# Side-chain substitutions in a minibinder against a Salmonella protein

The target is the putative addiction module antidote protein from Salmonella enterica.

Target sequence: METKGHGIPDYLNSEEEMIAHLNETLNDSDPASFLVALGDIAASRNINQISEITRIPVDELNVIFSGRSDPLFFDVLNITKALGLNLHF

Starting minibinder sequence: SKAEQVRRDNRSLLRLSDQLVERFGELAGLSDRETRRLRRRVRRRIRRVFRESGRNVELAVAYIQIKKELAEELARRLAAAQ

Structure prediction before any mutation:
Amino acid sequence: METKGHGIPDYLNSEEEMIAHLNETLNDSDPASFLVALGDIAASRNINQISEITRIPVDELNVIFSGRSDPLFFDVLNITKALGLNLHF
Amino acid sequence: SKAEQVRRDNRSLLRLSDQLVERFGELAGLSDRETRRLRRRVRRRIRRVFRESGRNVELAVAYIQIKKELAEELARRLAAAQ
């Protein structure tokens, strides 16, 4: 928790890098890799906060981020929204 | 039933995509005709994914892909208008 927040310069740059990786998984249409990449972003932030916003227990989030489940459609969308990945317009 | 849930999710996704296209049309300055044409293209793409996939995550990925593509296109149009 605290250690991820203490890499402040890397934190600012790593968000752009993690979003770029997420976009690669989207371009490849690889749902498992997309879910894993989404989990990497959640771990860099605050997974407990994501759990609170989405109403999805942390244990269930971790299953989703394994890429081996077929989560509900709106769970995936709500996670992306909670992570601030919902593009503005 | 699963079939009922899949139909409900498909309708919700189409509604979300329509809203996305309407917002893009407003911001990009599209005519009503251009917006309707884009809406039909996006709907056709979503329906194709739905027919070819039985998995919820693929529908979510398709929506996110479409949103990303439209956001990038909007950025290109706004930059060109300067």

Every structure and effect reported here comes from computational prediction, not from measurement.

## 1. N56S

The first step evaluates N56S, which is predicted to help binding greatly and becomes the baseline. At the start of binder helix 3, serine keeps asparagine's backbone hydrogen bond to target D70 and its packing against L72, but gives up F73. In binder helix 1, K2 gains a salt bridge to target D70, and S12 reaches target F73. The shorter side chain may let that helix settle closer.

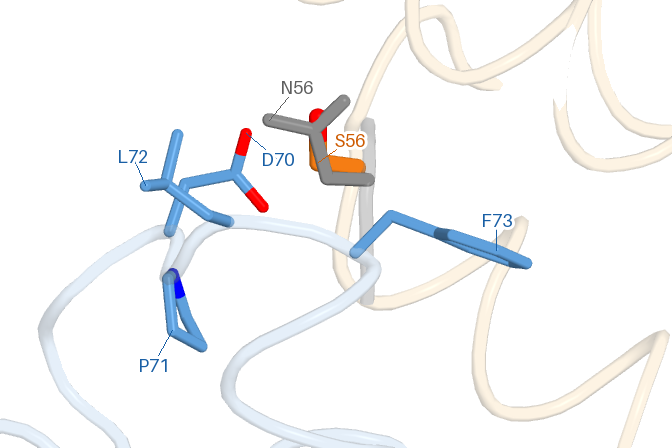
N56S beside target D70, P71, L72 and F73, with the old side chain gray, the new one orange and target residues blue. Only one of the repeated predictions is pictured each time, with dashes for its possible hydrogen bonds; some don't hold up in repeat predictions, and the text doesn't count them.

## 2. A71G

In the A71G variant, predicted recognition of the target is about equal to that of the baseline, so alanine stays. This helix 3 residue only grazes target L87, H88 and F89, and glycine still brushes the last two. Binder K67 trades its hydrogen bonds to target N86 and L87 for one to the F89 backbone. The methyl group appears to contribute little.

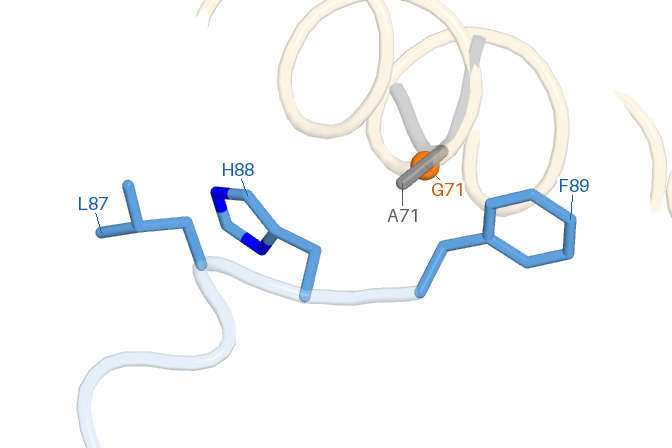
A71G with target L87, H88 and F89.

## 3. E58D

Relative to the baseline, E58D leaves predicted affinity essentially unchanged and is not kept. Glutamate on helix 3 rests against target P31, which the shorter aspartate scarcely reaches. With the negative charge preserved, loosening this contact seems to cost little.

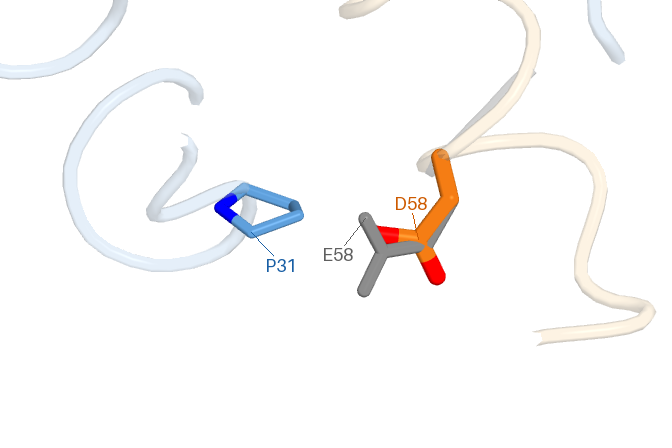
E58D beside target P31.

## 4. D9S/Y63I

Evaluated together, D9S/Y63I are predicted to hurt binding severely and are dropped. Binder D9 hydrogen-bonds to the backbone of target F73, whereas serine keeps only the packing. Binder Y63 lies against target F73 and L77, whereas isoleucine merely skims L77. The backbone bond from binder S56 to target D70 also disappears, and a few new contacts elsewhere evidently fail to compensate. Either substitution, or both, could be responsible.

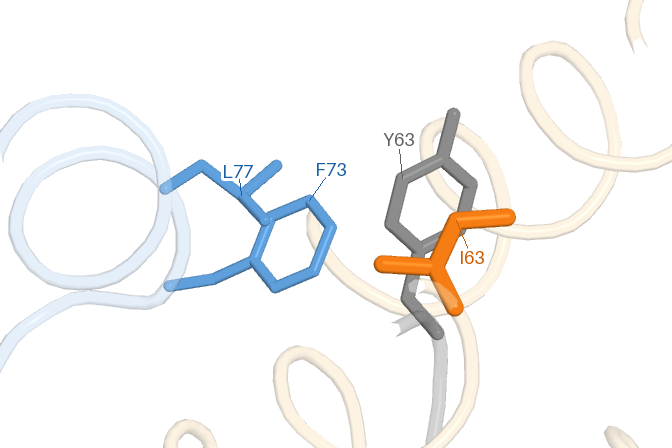
Y63I with target F73 and L77.

## 5. E58A

In the E58A variant, modelled recognition improves, giving a new baseline. Like aspartate, alanine retains only a faint contact with target P31, so packing does not explain the gain. Since shortening the acid has no effect while removing it helps, a negative charge may be unfavorable here, perhaps because it is partly shielded from water.

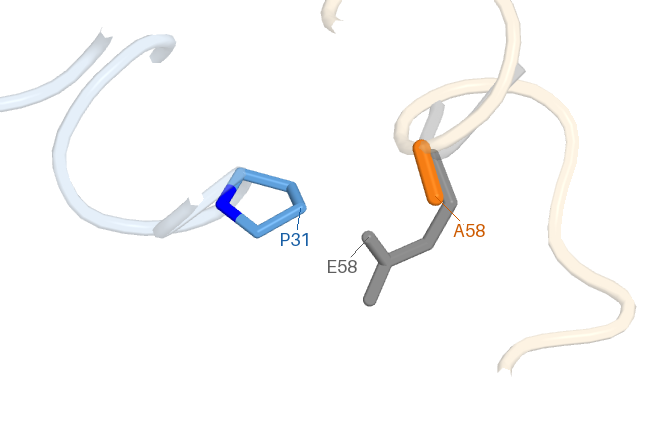
E58A beside target P31.

## 6. V57Y

Against the baseline, V57Y sharply lowers predicted affinity, and valine stays. Valine fits among target P31, L35 and P71. Tyrosine keeps these partners and adds packing with A32 and D70, but binder R55 loses its salt bridge to target D70, binder I64 leaves target L26, and binder Q65 loses its hydrogen bond to target S29. The large ring probably wedges helix 3 out of position.

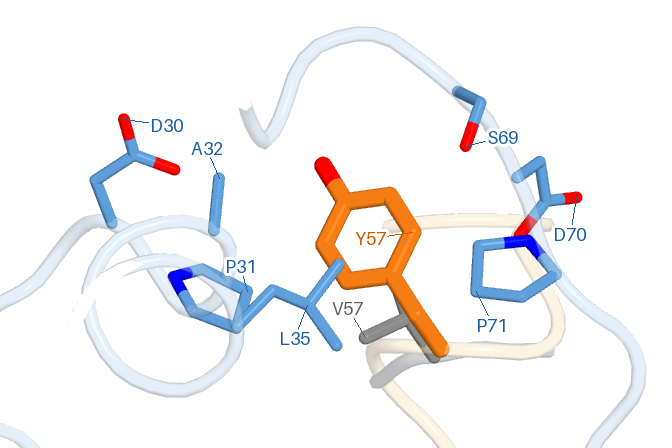
V57Y among target residues including P31, A32, L35, D70 and P71.

## 7. L13A/K67V

This step evaluates L13A/K67V, which is predicted to help binding and becomes the baseline. Alanine at binder position 13 still touches target F73. Valine at 67 gives up lysine's hydrogen bonds to target N86 and L87 but stays against L87, which binder I64 now also reaches. Some other contacts lapse, including the salt bridge from binder R55 to target D70. More room for F73 or a nonpolar neighbor for L87 could explain the gain, but neither substitution is tested alone.

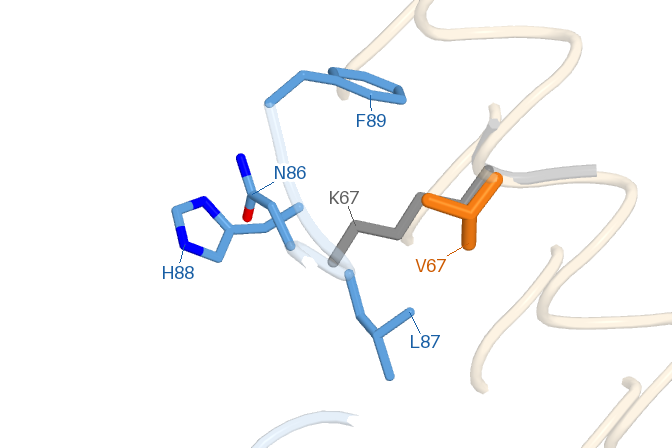
K67V with target N86, L87, H88 and F89.

## 8. K2R

In the K2R variant, computed recognition roughly matches the baseline, and lysine stays. Arginine preserves the salt bridge to target D70 but loses lysine's packing and its hydrogen bond to that residue's backbone. A positive charge may be all this position needs to supply.

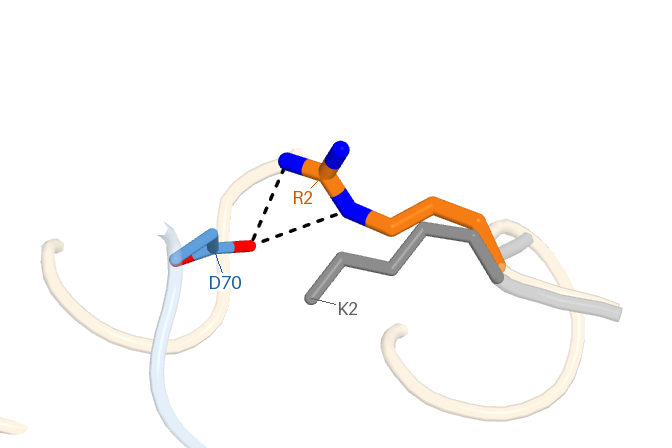
K2R beside target D70.

## 9. A71Q

A71Q keeps expected affinity near baseline and is not adopted. Where alanine hardly reaches target F89, glutamine lies against it and hydrogen-bonds to the backbones of N86 and H88. These new bonds may simply replace ones that the same groups make with water.

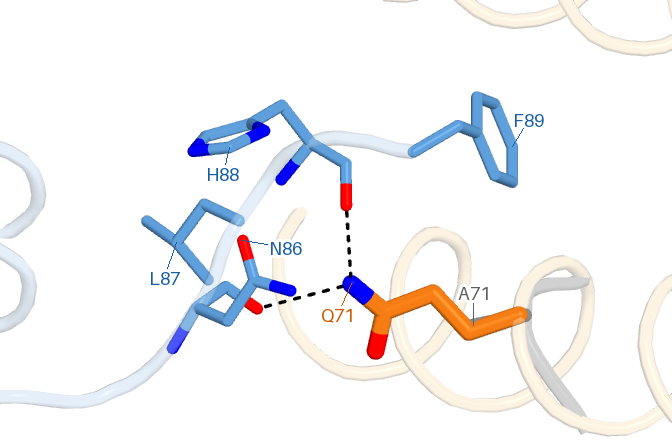
A71Q with target N86, L87, H88 and F89.

## 10. R55E/S56F

When R55E/S56F is evaluated, it is predicted to hurt binding, so the baseline stands. In the binder loop, glutamate replaces arginine and brings a like charge close to target D70. Phenylalanine at 56 keeps the backbone bond and spreads over target D70, P71 and L72, while binder K2 loses its hold on D70. Repulsion and crowding are both plausible causes, and this step cannot separate them.

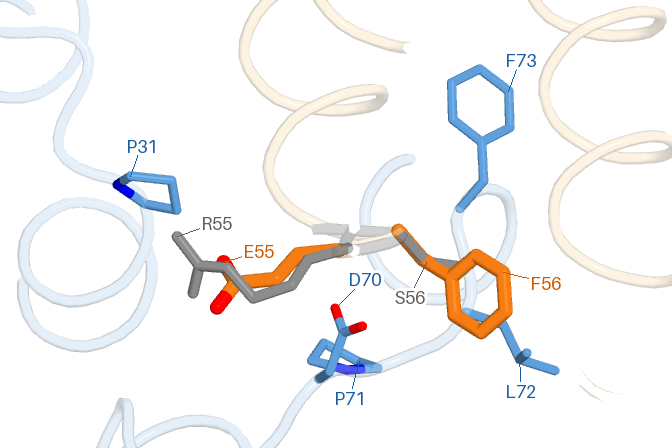
R55E/S56F with target P31, D70, P71, L72 and F73.

## 11. F24L

The F24L variant is predicted to recognize the target about as well as the baseline and is not kept. Leucine on helix 1 meets target F89 as phenylalanine does, and binder R23 adds a hydrogen bond to the F89 backbone. An aromatic ring seems unnecessary for this contact.

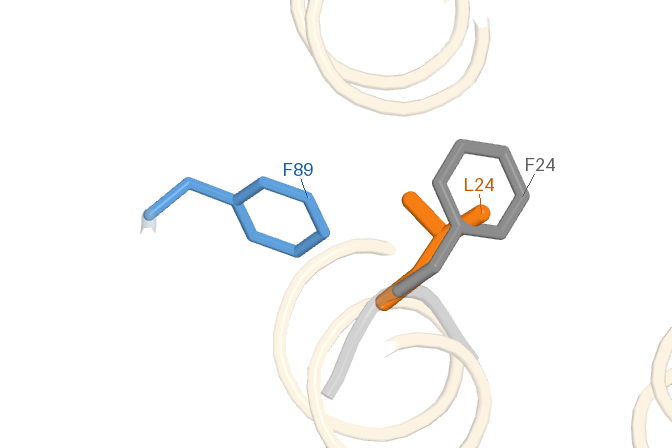
F24L beside target F89.

## 12. Q5R/A71G

Q5R/A71G holds modelled affinity at about baseline, and neither substitution is retained. Arginine at binder position 5 keeps glutamine's contact with target L72 and adds a salt bridge and a hydrogen bond to D70. Binder K2 loses those same interactions, which suggests that one cation merely replaces another. Glycine at 71, like alanine, only brushes target F89.

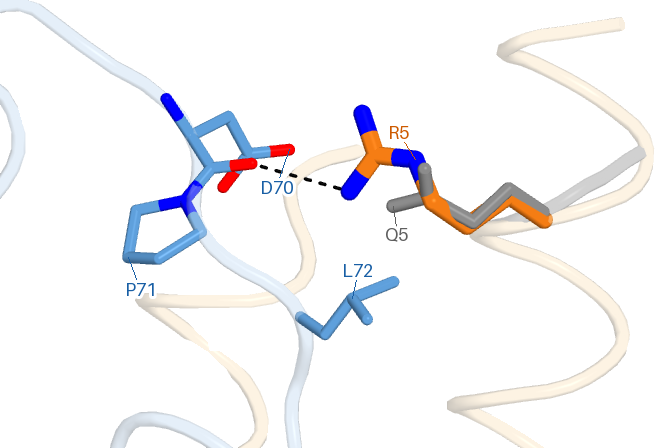
Q5R with target D70, P71 and L72.

## 13. F24Y

On evaluation, F24Y is predicted neither to help nor to hurt binding, so phenylalanine stays. Tyrosine also rests on target F89, and its hydroxyl adds no hydrogen bond to the target. With leucine equally acceptable, the position appears tolerant of different large side chains with nonpolar surface.

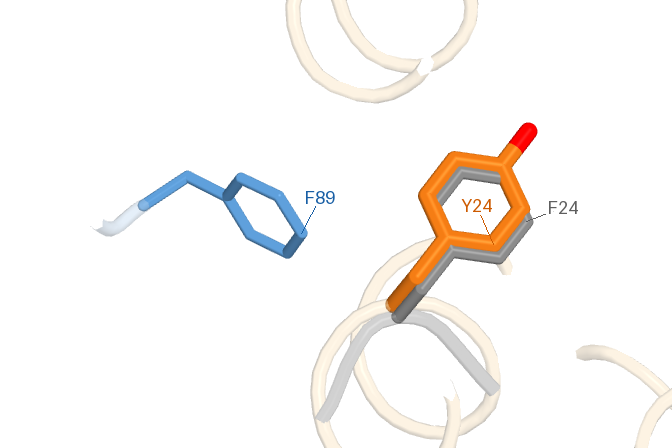
F24Y beside target F89.

## 14. A13F/L16V

In the A13F/L16V variant, predicted recognition is far poorer than in the baseline, and the pair is dropped. Binder L16 spans target F73 and F74, but valine reaches only F74. Phenylalanine at 13 still contacts target F73, while binder S12 no longer does. Excess bulk at 13, lost reach at 16 or valine's lower helix propensity could each disturb the seating of helix 1.

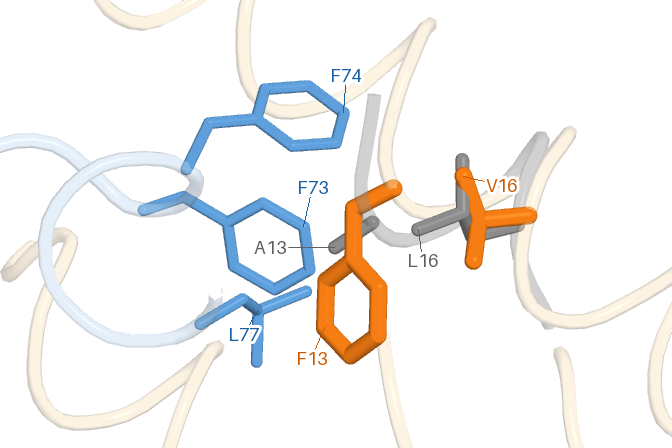
A13F/L16V with target F73, F74 and L77.

## 15. A71Y

Compared with the baseline, A71Y leaves expected affinity about level and is not adopted. Tyrosine turns alanine's glancing contact with target F89 into real packing and hydrogen-bonds to N86. As with glutamine, the extra contacts bring no evident benefit, so this position seems peripheral.

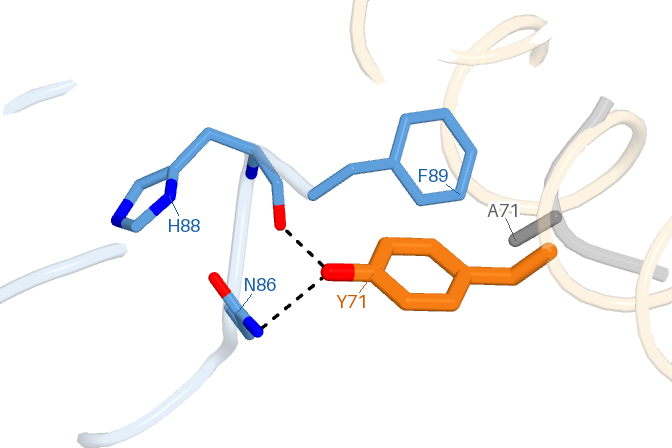
A71Y with target N86, H88 and F89.

## 16. A60E

This step evaluates A60E, which is predicted to hurt binding greatly and is discarded. Alanine on helix 3 sits against target F73 and V76. The variant cannot be placed reliably on the target, so its contacts are unknown. A longer, charged side chain probably finds neither room nor adequate solvation in this hydrophobic patch.

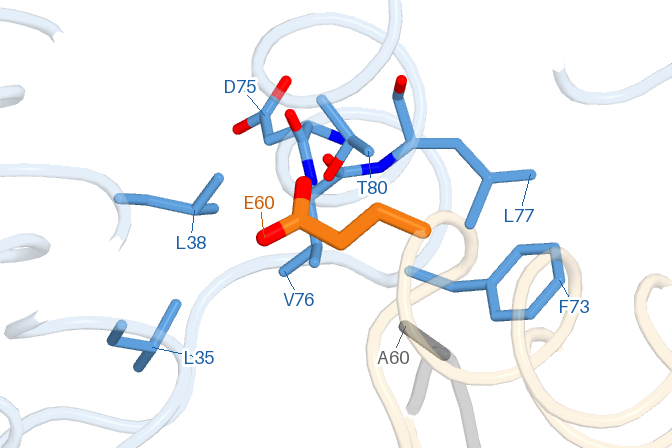
A60E laid onto the baseline's pose, with target residues including L35, L38, F73, V76 and L77.

## 17. L27P

In the L27P variant, computed recognition is about equal to the baseline's, and leucine stays. Proline loses leucine's contact with target F89. Binder R23 also leaves that ring, while binder A71 comes into contact with it. Proline usually disrupts helices, but may be tolerated this late in helix 1.

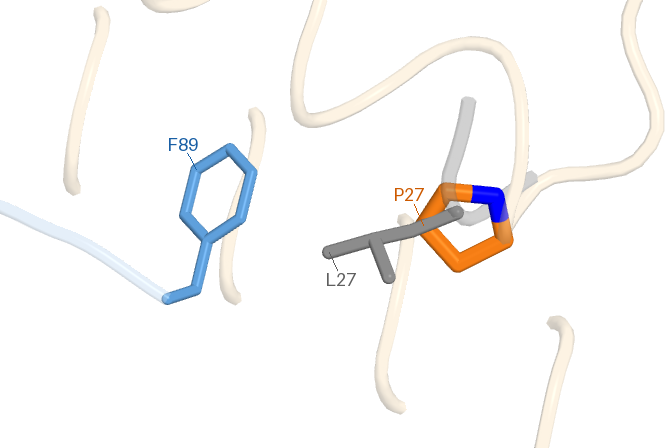
L27P beside target F89.

## 18. S12A/A71G

S12A/A71G keeps predicted affinity close to baseline and is not carried forward. Alanine at binder position 12 meets target F73 and F74 as serine does, suggesting that the hydroxyl is dispensable. Glycine at 71 again only grazes target F89.

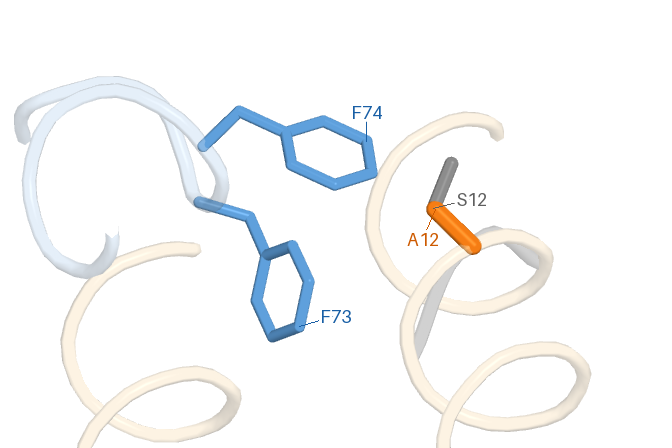
S12A with target F73 and F74.

## The resulting design

The best design carries L13A/N56S/E58A/K67V. It is predicted to bind far better than the starting minibinder, and its interface is modelled with confidence.

Final sequence: SKAEQVRRDNRSALRLSDQLVERFGELAGLSDRETRRLRRRVRRRIRRVFRESGRSVALAVAYIQIVKELAEELARRLAAAQ

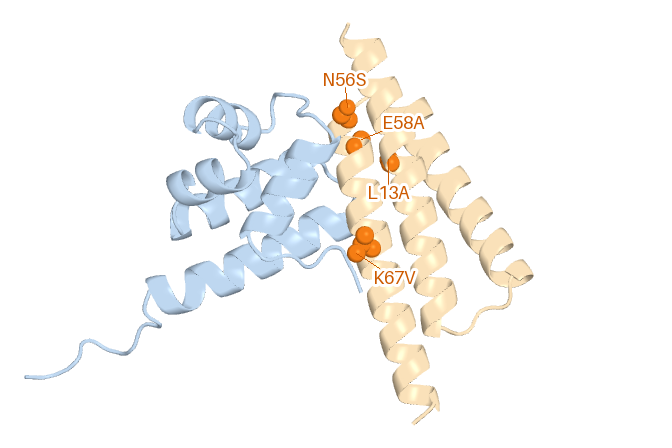
The whole final complex, with the target pale blue, the binder pale orange and the side chains that differ from the start as orange spheres.

## What this target wants from a binder

The predictions favor a close, mostly nonpolar fit. On binder helix 3, V57 meets target P31 and L35, A60 meets F73 and V76, and V61 and I64 cover F34. Position 57 is best kept compact, and 60 small and uncharged. Serine at 56 and alanine at 58 each improve predicted binding on their own, while alanine at 13 and valine at 67 are supported only as a pair.

Around target F73, the predictions favor retaining binder D9 as a hydrogen-bond acceptor, L16 for its reach and Y63 for its ring, although this evidence also comes from paired substitutions. Target D70 pairs with a cation at binder position 2 or 5, with no gain from having both. Binder positions 24, 27 and 71, near target F89, tolerate every change tried and reward none.

The changes to avoid are a bulky ring at 57, an acid at 58 or 60, and the combinations D9S/Y63I, R55E/S56F and A13F/L16V. In these models, a small side chain that lets the helices seat well generally does more than a large one that adds contacts.